A phenylalanine lay in the middle of the site, on a helix it shared with a leucine, an isoleucine and a tyrosine, with charged loops and a stretch of strand nearby. The target was a helix-turn-helix domain protein from unclassified Caudoviricetes, and the binder a helical miniprotein of 93 residues. All structures and binding effects described here were computed, not measured.

Target sequence: MEGCQVSTTLSQCAKILRHLKEFGSITLFESIYECDCTRLSARIHDLRCRGIPIETEMIDTVNKHGKPIKYAKYRLEDKRVTGN

Starting binder: DKEIKKLIKMLLPLIESILNPKKEDEDKYNKQMKIIYKMYMKIEKTASEKDEEIIQLIKEIMLLILQILDGQNYKENIENLREGIEELKAYLN

A model of the two together, with the target as the first chain:
């Protein structure tokens, strides 16, 4: 079973990481138009395999009709490695 | 106005095809979503202030689609997407 891929995926990972470092977080919207990536969660997994500390935050909100909307926001945490 | 509805009419079948995805590959979904995003940006750039409700609806639909394609199959997301599509169709009529 393969872990991280290094072909075209690497280019997307680099763009996503740059975005995370500049803005602190990324959603699927930014992933599409800035990084050409629809599978953001897969690229986040690849970045996590490289040791980059990324947390997933589920955003719960409502639209103007009162219906719930949920979406993922990924944010970059401190890169500190907390020893155990 | 009429250009926005024309763009939305072109956008709608792309959105509807995602409700019944043929699991071929990610490149197909990437291409489809990039087209949808380009059309959304053109719609938003063309829109006036009276079009803000349809712009918001399209934005919500795209967010739901992106989560579904990303493999986050929340049952609420699928039902909300279907309802959003019905609202979009009503706007065109």
């Amino acid at each position: 079973m393969e872990g991280c891929q290094v072909s075209t995926t690497l280019s997307q990972c680099a763009k996503i990481l740059r975005h995370l470092k500049e803005f602190g977080s990324i959603t699927l919207f930014e992933s599409i138009y800035e990084c050409d990536c629809t599978r953001l969660s897969a690229r986040i997994h690849d970045l996590r395999c490289r040791g980059i500390p990324i947390e997933t935050e589920m955003i719960d909100t409502v639209n103007k009709h009162g219906k719930p909307i949920k979406y993922a926001k990924y944010r970059l945490e401190d890169k500190r490695v907390t020893g155990n | 106005d009429k250009e926005i509805k024309k763009l939305i009419k072109m956008l709608l079948p792309l959105i509807e095809s995602i409700l019944n995805p043929k699991k071929e590959d990610e490149d197909k979904y990437n291409k489809q979503m990039k087209i949808i995003y380009k059309m959304y940006m053109k719609i938003e750039k063309t829109a006036s202030e009276k079009d803000e409700e349809i712009i918001q609806l399209i934005k919500e639909i795209m967010l739901l689609i992106l989560q579904i394609l990303d493999g986050q199959n929340y049952k609420e997301n699928i039902e909300n997407l279907r309802e959003g599509i019905e609202e979009l169709k009503a706007y065109l009529n």

At the outset, the binder's Y37, on helix 2, and M62, L63 and L66, on helix 3, surrounded that phenylalanine, target F29. Helix 2 also followed the target's D36–R39 loop, while helix 4 reached its H65 and K67. Each step made substitutions in the working design, the best binder up to that point.

With D70S and E83L, the binder's predicted association with the target deteriorated. Binder D70, on helix 3, had hydrogen-bonded to target S41 and the backbone of L40 and S41, while binder E83, on helix 4, had paired with target K67. The variant could not be placed reliably and was dropped. Serine may have been too short and leucine cannot form a salt bridge, but the two effects were not separated.

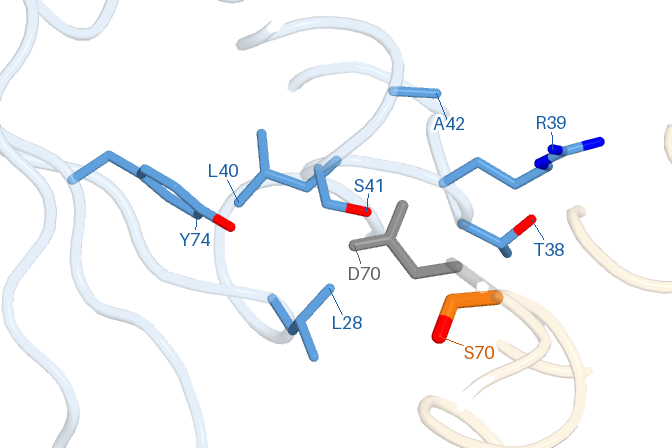
D70S near target R39, L40 and S41, with the old side chain gray, the new one orange and target residues blue. Throughout, dashed lines are the polar contacts of just the one model drawn; the text goes by what most predictions agree on, which may be fewer bonds.

The variant with E26K, M33Q, L69R and E76M was predicted to lose affinity. On helix 2, E26 had formed a salt bridge with target R39, and M33 had rested against target I32 and T38. Binder L69 had only grazed that arginine, and E76 had no lasting partner. No dependable complex emerged, so repulsion from R39 and a loss of nonpolar packing were only plausible explanations. None of the substitutions was kept.

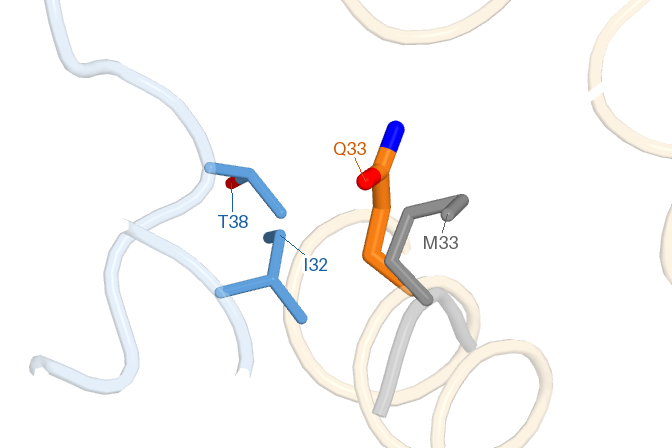
M33Q beside target I32 and T38, with the variant superimposed on the earlier design's pose.

A set spanning helices 3 and 4, E53Y, L66H, Q72P and E76D, weakened modelled binding and was discarded. Binder L66 had nestled against target L28, F29 and I32, whereas the others had made glancing contact at most. A polar histidine in that hydrophobic patch was the natural suspect, although proline could also have distorted the binder's loop, and the variant's placement was uncertain.

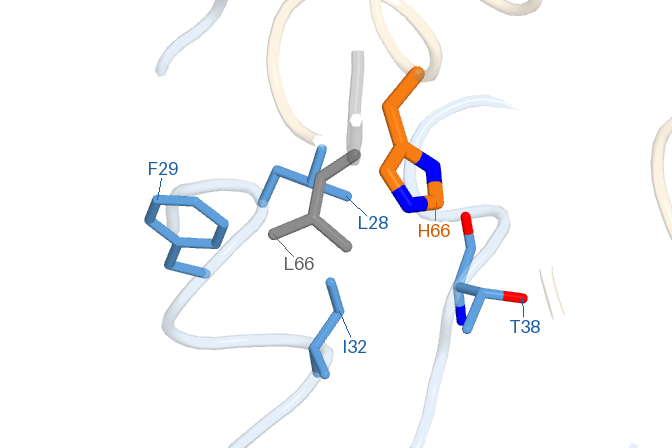
L66H with target L28, F29, I32 and T38.

In the modelled complex, Y37F was an affinity-enhancing substitution. The helix 2 ring lay against target F29, I32 and Y33 with or without its hydroxyl, and elsewhere binder M33 lost touch with target T38. These contacts did not explain the gain. The F37 variant became the working design.

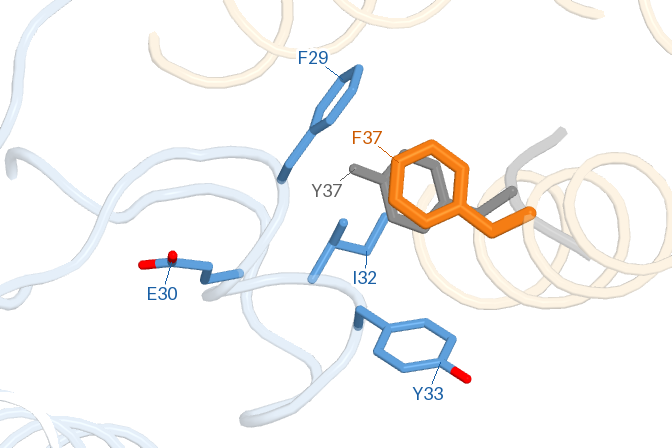
Y37F beside target F29, I32 and Y33.

With Q67F, the computed association seemed to worsen. The glutamine, on helix 3, had touched target L28 and hydrogen-bonded to the backbone of target K70. Phenylalanine cannot make that bond, and its rigid ring may have fitted poorly, though there was no trustworthy pose to inspect. The working design retained Q67.

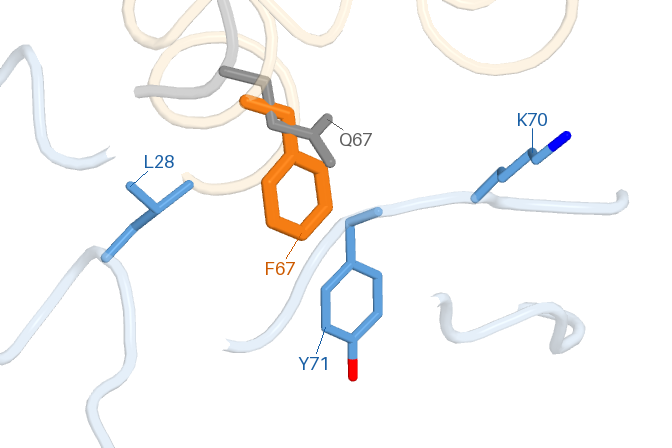
Q67F with target L28, K70 and Y71.

The N30D and E87D variant was expected to keep about the same affinity as the working design. On helix 2, D30 preserved the asparagine's contact with target T38, adding a hydrogen bond to it and a salt bridge to target R39. Binder E26 meanwhile stopped packing against that arginine, perhaps offsetting the gain. Position 87, on helix 4, had no stable partner in either form. The pair was not adopted at this step.

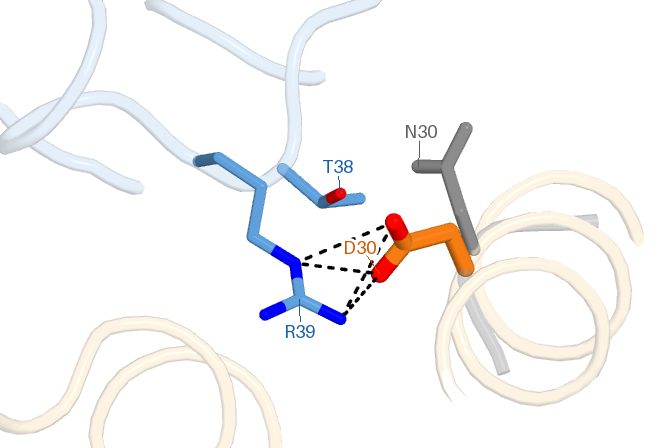
N30D near target T38 and R39, with the old binder superimposed on the new pose.

A triple substitution in helices 2 and 3, E26A, F37Y and L63K, greatly weakened predicted binding. Alanine removed the carboxylate that had paired with target R39, and lysine put a charge where leucine had lain against target F29 and Y71. Position 37 simply regained its original tyrosine. Burying a charge against aromatic rings was probably costly, but no reliable arrangement was found to support that reading, and the set was rejected.

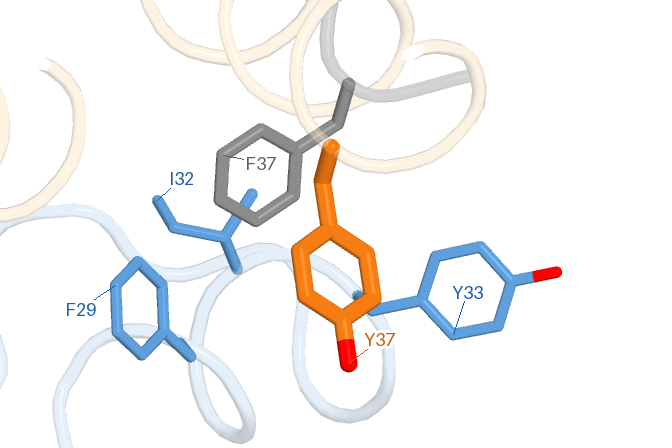
F37Y with target F29, I32 and Y33.

Together, E53G and E60H were computed to be affinity-reducing. Both sat on helix 3, where glycine gave up most of the contact with target K64, and histidine exchanged a hydrogen bond and packing with target N63 for contact with target I69. Glycine may also have destabilized the helix. The working design stayed as it was.

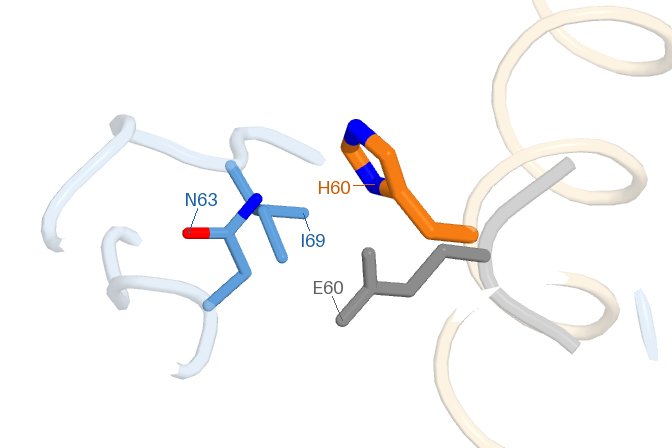
E60H beside target N63 and I69.

With E60I and Q67L, the predicted association improved. Binder I60 lost the hydrogen bond to target N63 but lay against both N63 and I69. Binder L67 likewise gave up its bond to the target K70 backbone and rested on target L28 and Y71. The neighbouring binder leucines, L63 and L64, also reached target I69. A more continuous hydrophobic face on helix 3 apparently outweighed the lost polar bonds, and leucine may have fitted where the bulkier phenylalanine had not. Both substitutions were carried forward.

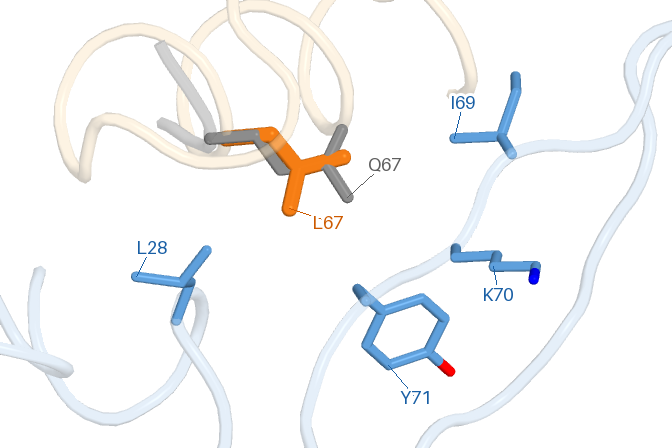
Q67L with target L28, I69, K70 and Y71.

The variant combining N30D, F37Y, K38I and E87D was predicted to gain affinity, and it became the working design. Where binder N30 had simply leaned on target D36 and T38, D30 hydrogen-bonded to target Q12 and T38, including the latter's backbone. Binder Y37 added target Y33 to the ring's contacts with F29 and I32. Binder D87 kept a hydrogen bond to target H65 but lost the packing, and position 38 stayed out of contact. The new bonds were an attractive explanation, yet N30D with E87D had earlier been neutral, and phenylalanine had beaten tyrosine at 37. The gain may therefore have depended on the altered background or on K38I.

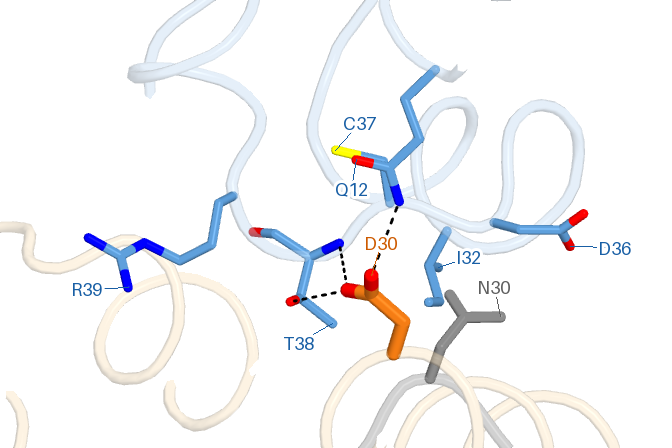
N30D among target Q12, D36, T38 and R39.

A group running from helix 2 to the loop after helix 3, D30G, L66P, D70K and Q72R, sharply weakened computed binding and was rejected. It removed the side chains bonded to target Q12, T38 and S41, and put a helix-breaking proline where leucine had met target L28, F29 and I32. It also reversed the charge beside target R39. Any of these could have explained the absence of a convincing pose.

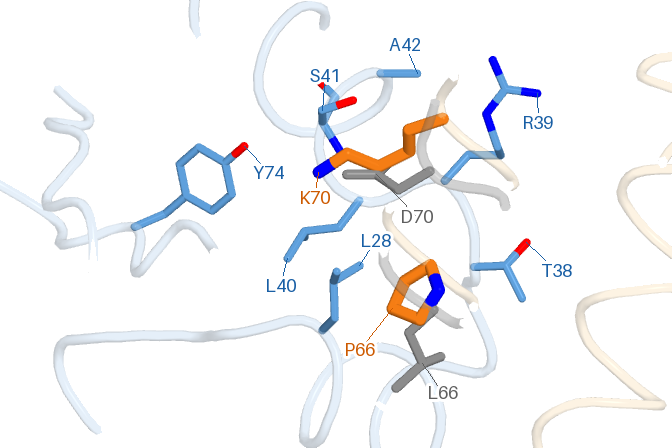
D70K and L66P near target L28, R39, L40 and S41, with the variant superimposed on the earlier design's pose.

For the modelled complex, M10E, Y29N and N80L were jointly affinity-enhancing. On helix 4, L80 kept the asparagine's contact with target K67 and extended to target I69. Further along, binder E83 gained a hydrogen bond to target N63, and binder D87 met target K64. Position 10, on helix 1, remained off the interface, and binder position 29 still only brushed target T38. Better seating of helix 4 seemed the likeliest cause, although N80L was not tested alone. All three were kept.

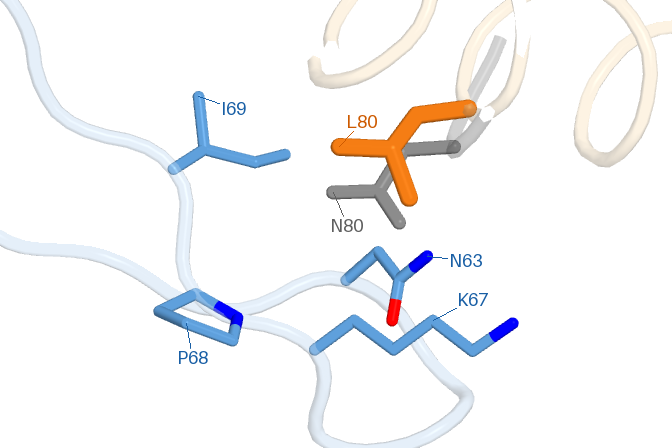
N80L beside target N63, K67, P68 and I69.

With E86K, the predicted association seemed to hold. Neither glutamate nor lysine at this helix 4 position engaged the target consistently, which probably explained the indifference to charge. The substitution was not taken up.

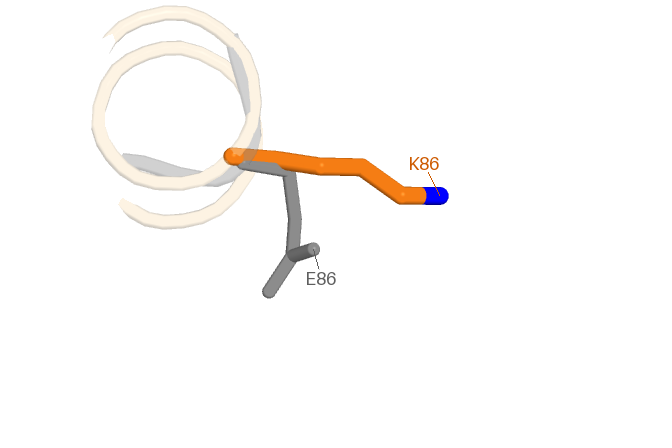
E86K, with no target residue near enough to draw.

The D25S variant was expected to roughly match the working design's affinity. This binder loop position had no lasting target contact before or after. Binder E26 picked up a salt bridge to target R43, and binder D30 touched target C37, but no clear benefit followed and D25 stayed.

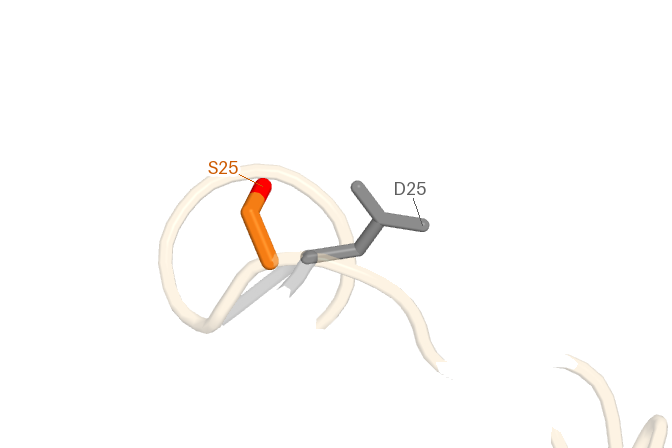
D25S, with no target residue within drawing range.

A pairing of loop and helix 2 substitutions, P21G and K28Y, left modelled binding essentially unchanged. Both positions lay outside the interface in either form, presumably why such different side chains were tolerated. Neither was retained.

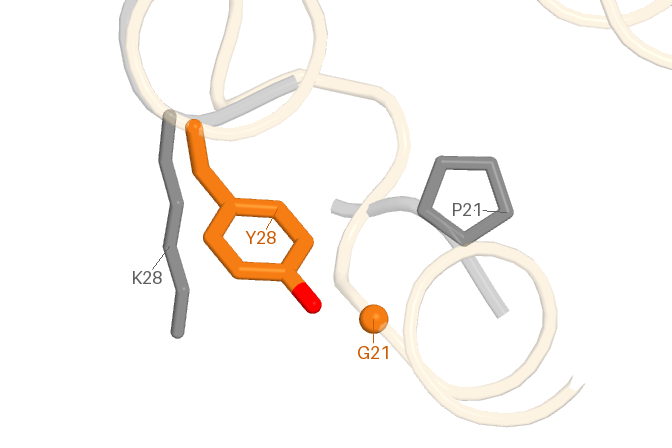
P21G and K28Y, with no target residue close enough to show.

The combination of K50S, D51E and L64I was predicted to be strongly affinity-reducing and was set aside. The loop positions 50 and 51 had no stable target contact either way, but on helix 3 isoleucine lost the leucine's contact with target I69. Elsewhere, binder E26 let go of target R39, and binder D30 switched from target Q12 to that arginine. A beta-branched side chain may have shifted the fit, though the contacts did not fully account for so large a loss.

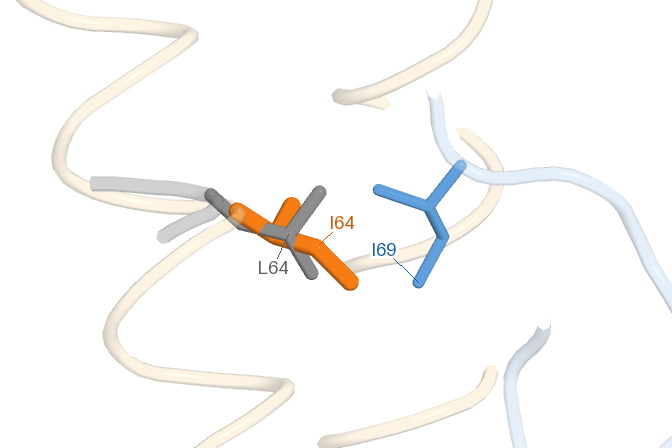
L64I beside target I69.

With E26N, D70E and E83N, the computed association deteriorated markedly. Binder N26 lost the salt bridge to target R39, and N83 lost the glutamate's hold on target N63, H65 and K67. Binder E70 preserved the hydrogen bonds to target L40 and S41 but no longer packed against R39 or S41. Neutralizing acids that faced basic residues probably hurt, and the longer side chain at 70 may have added to the cost. The variant was dropped.

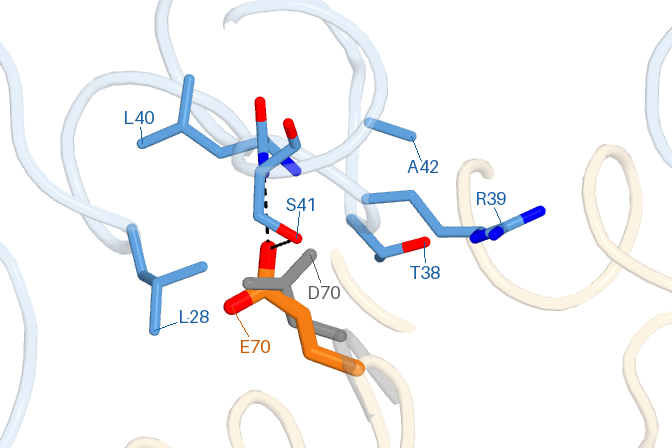
D70E with target L28, R39, L40 and S41.

The best design overall was the one reached with M10E, Y29N and N80L, which also carried N30D, K38I, E60I, Q67L and E87D, with position 37 back at tyrosine. It was predicted to bind far better than the starting binder, and its interface was modelled with confidence.

Final binder: DKEIKKLIKELLPLIESILNPKKEDEDKNDKQMKIIYIMYMKIEKTASEKDEEIIQLIKIIMLLILLILDGQNYKENIELLREGIEDLKAYLN

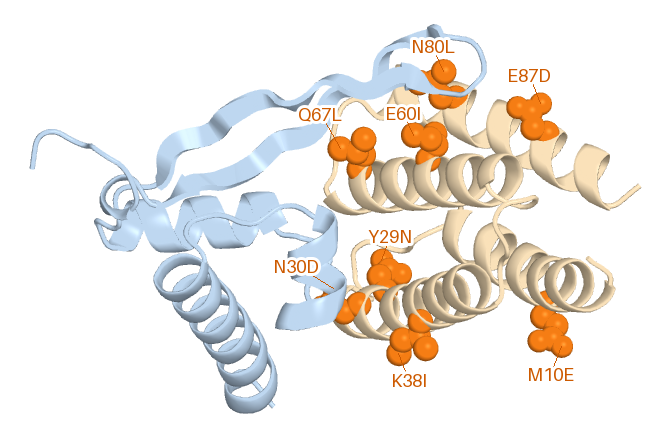
The whole final complex, with the target pale blue, the binder pale orange and side chains that differ from the start as orange spheres.

The predictions favored a hydrophobic centre covering target L28, F29, I32 and Y33 and continuing onto I69 and Y71. On the binder, that meant M33, an aromatic ring at 37, isoleucine at 60 and leucines at 63, 64, 66, 67 and 80. Phenylalanine and tyrosine each appeared at 37 in improved designs, although the only isolated comparison favored phenylalanine.

Around that centre, they favored mostly acidic binder side chains: D70 against target S41 and the adjoining backbone, E26 opposite target R39, D30 at target Q12 and T38, and E83 and D87 along the target's N63–K67 segment. Binder K34 supplied the complementary charge for target D36.

They disfavored phenylalanine at binder position 67, along with sets that put polar or charged residues at 33, 63 or 66, isoleucine at 64, or glycine or proline in the contacting helices, or that replaced the acids at 26, 70 and 83. Most of these lessons came from grouped substitutions, so they were firmer as a pattern than for any one residue. Substitutions at binder positions 21, 25, 28 and 86, off the interface, made little predicted difference.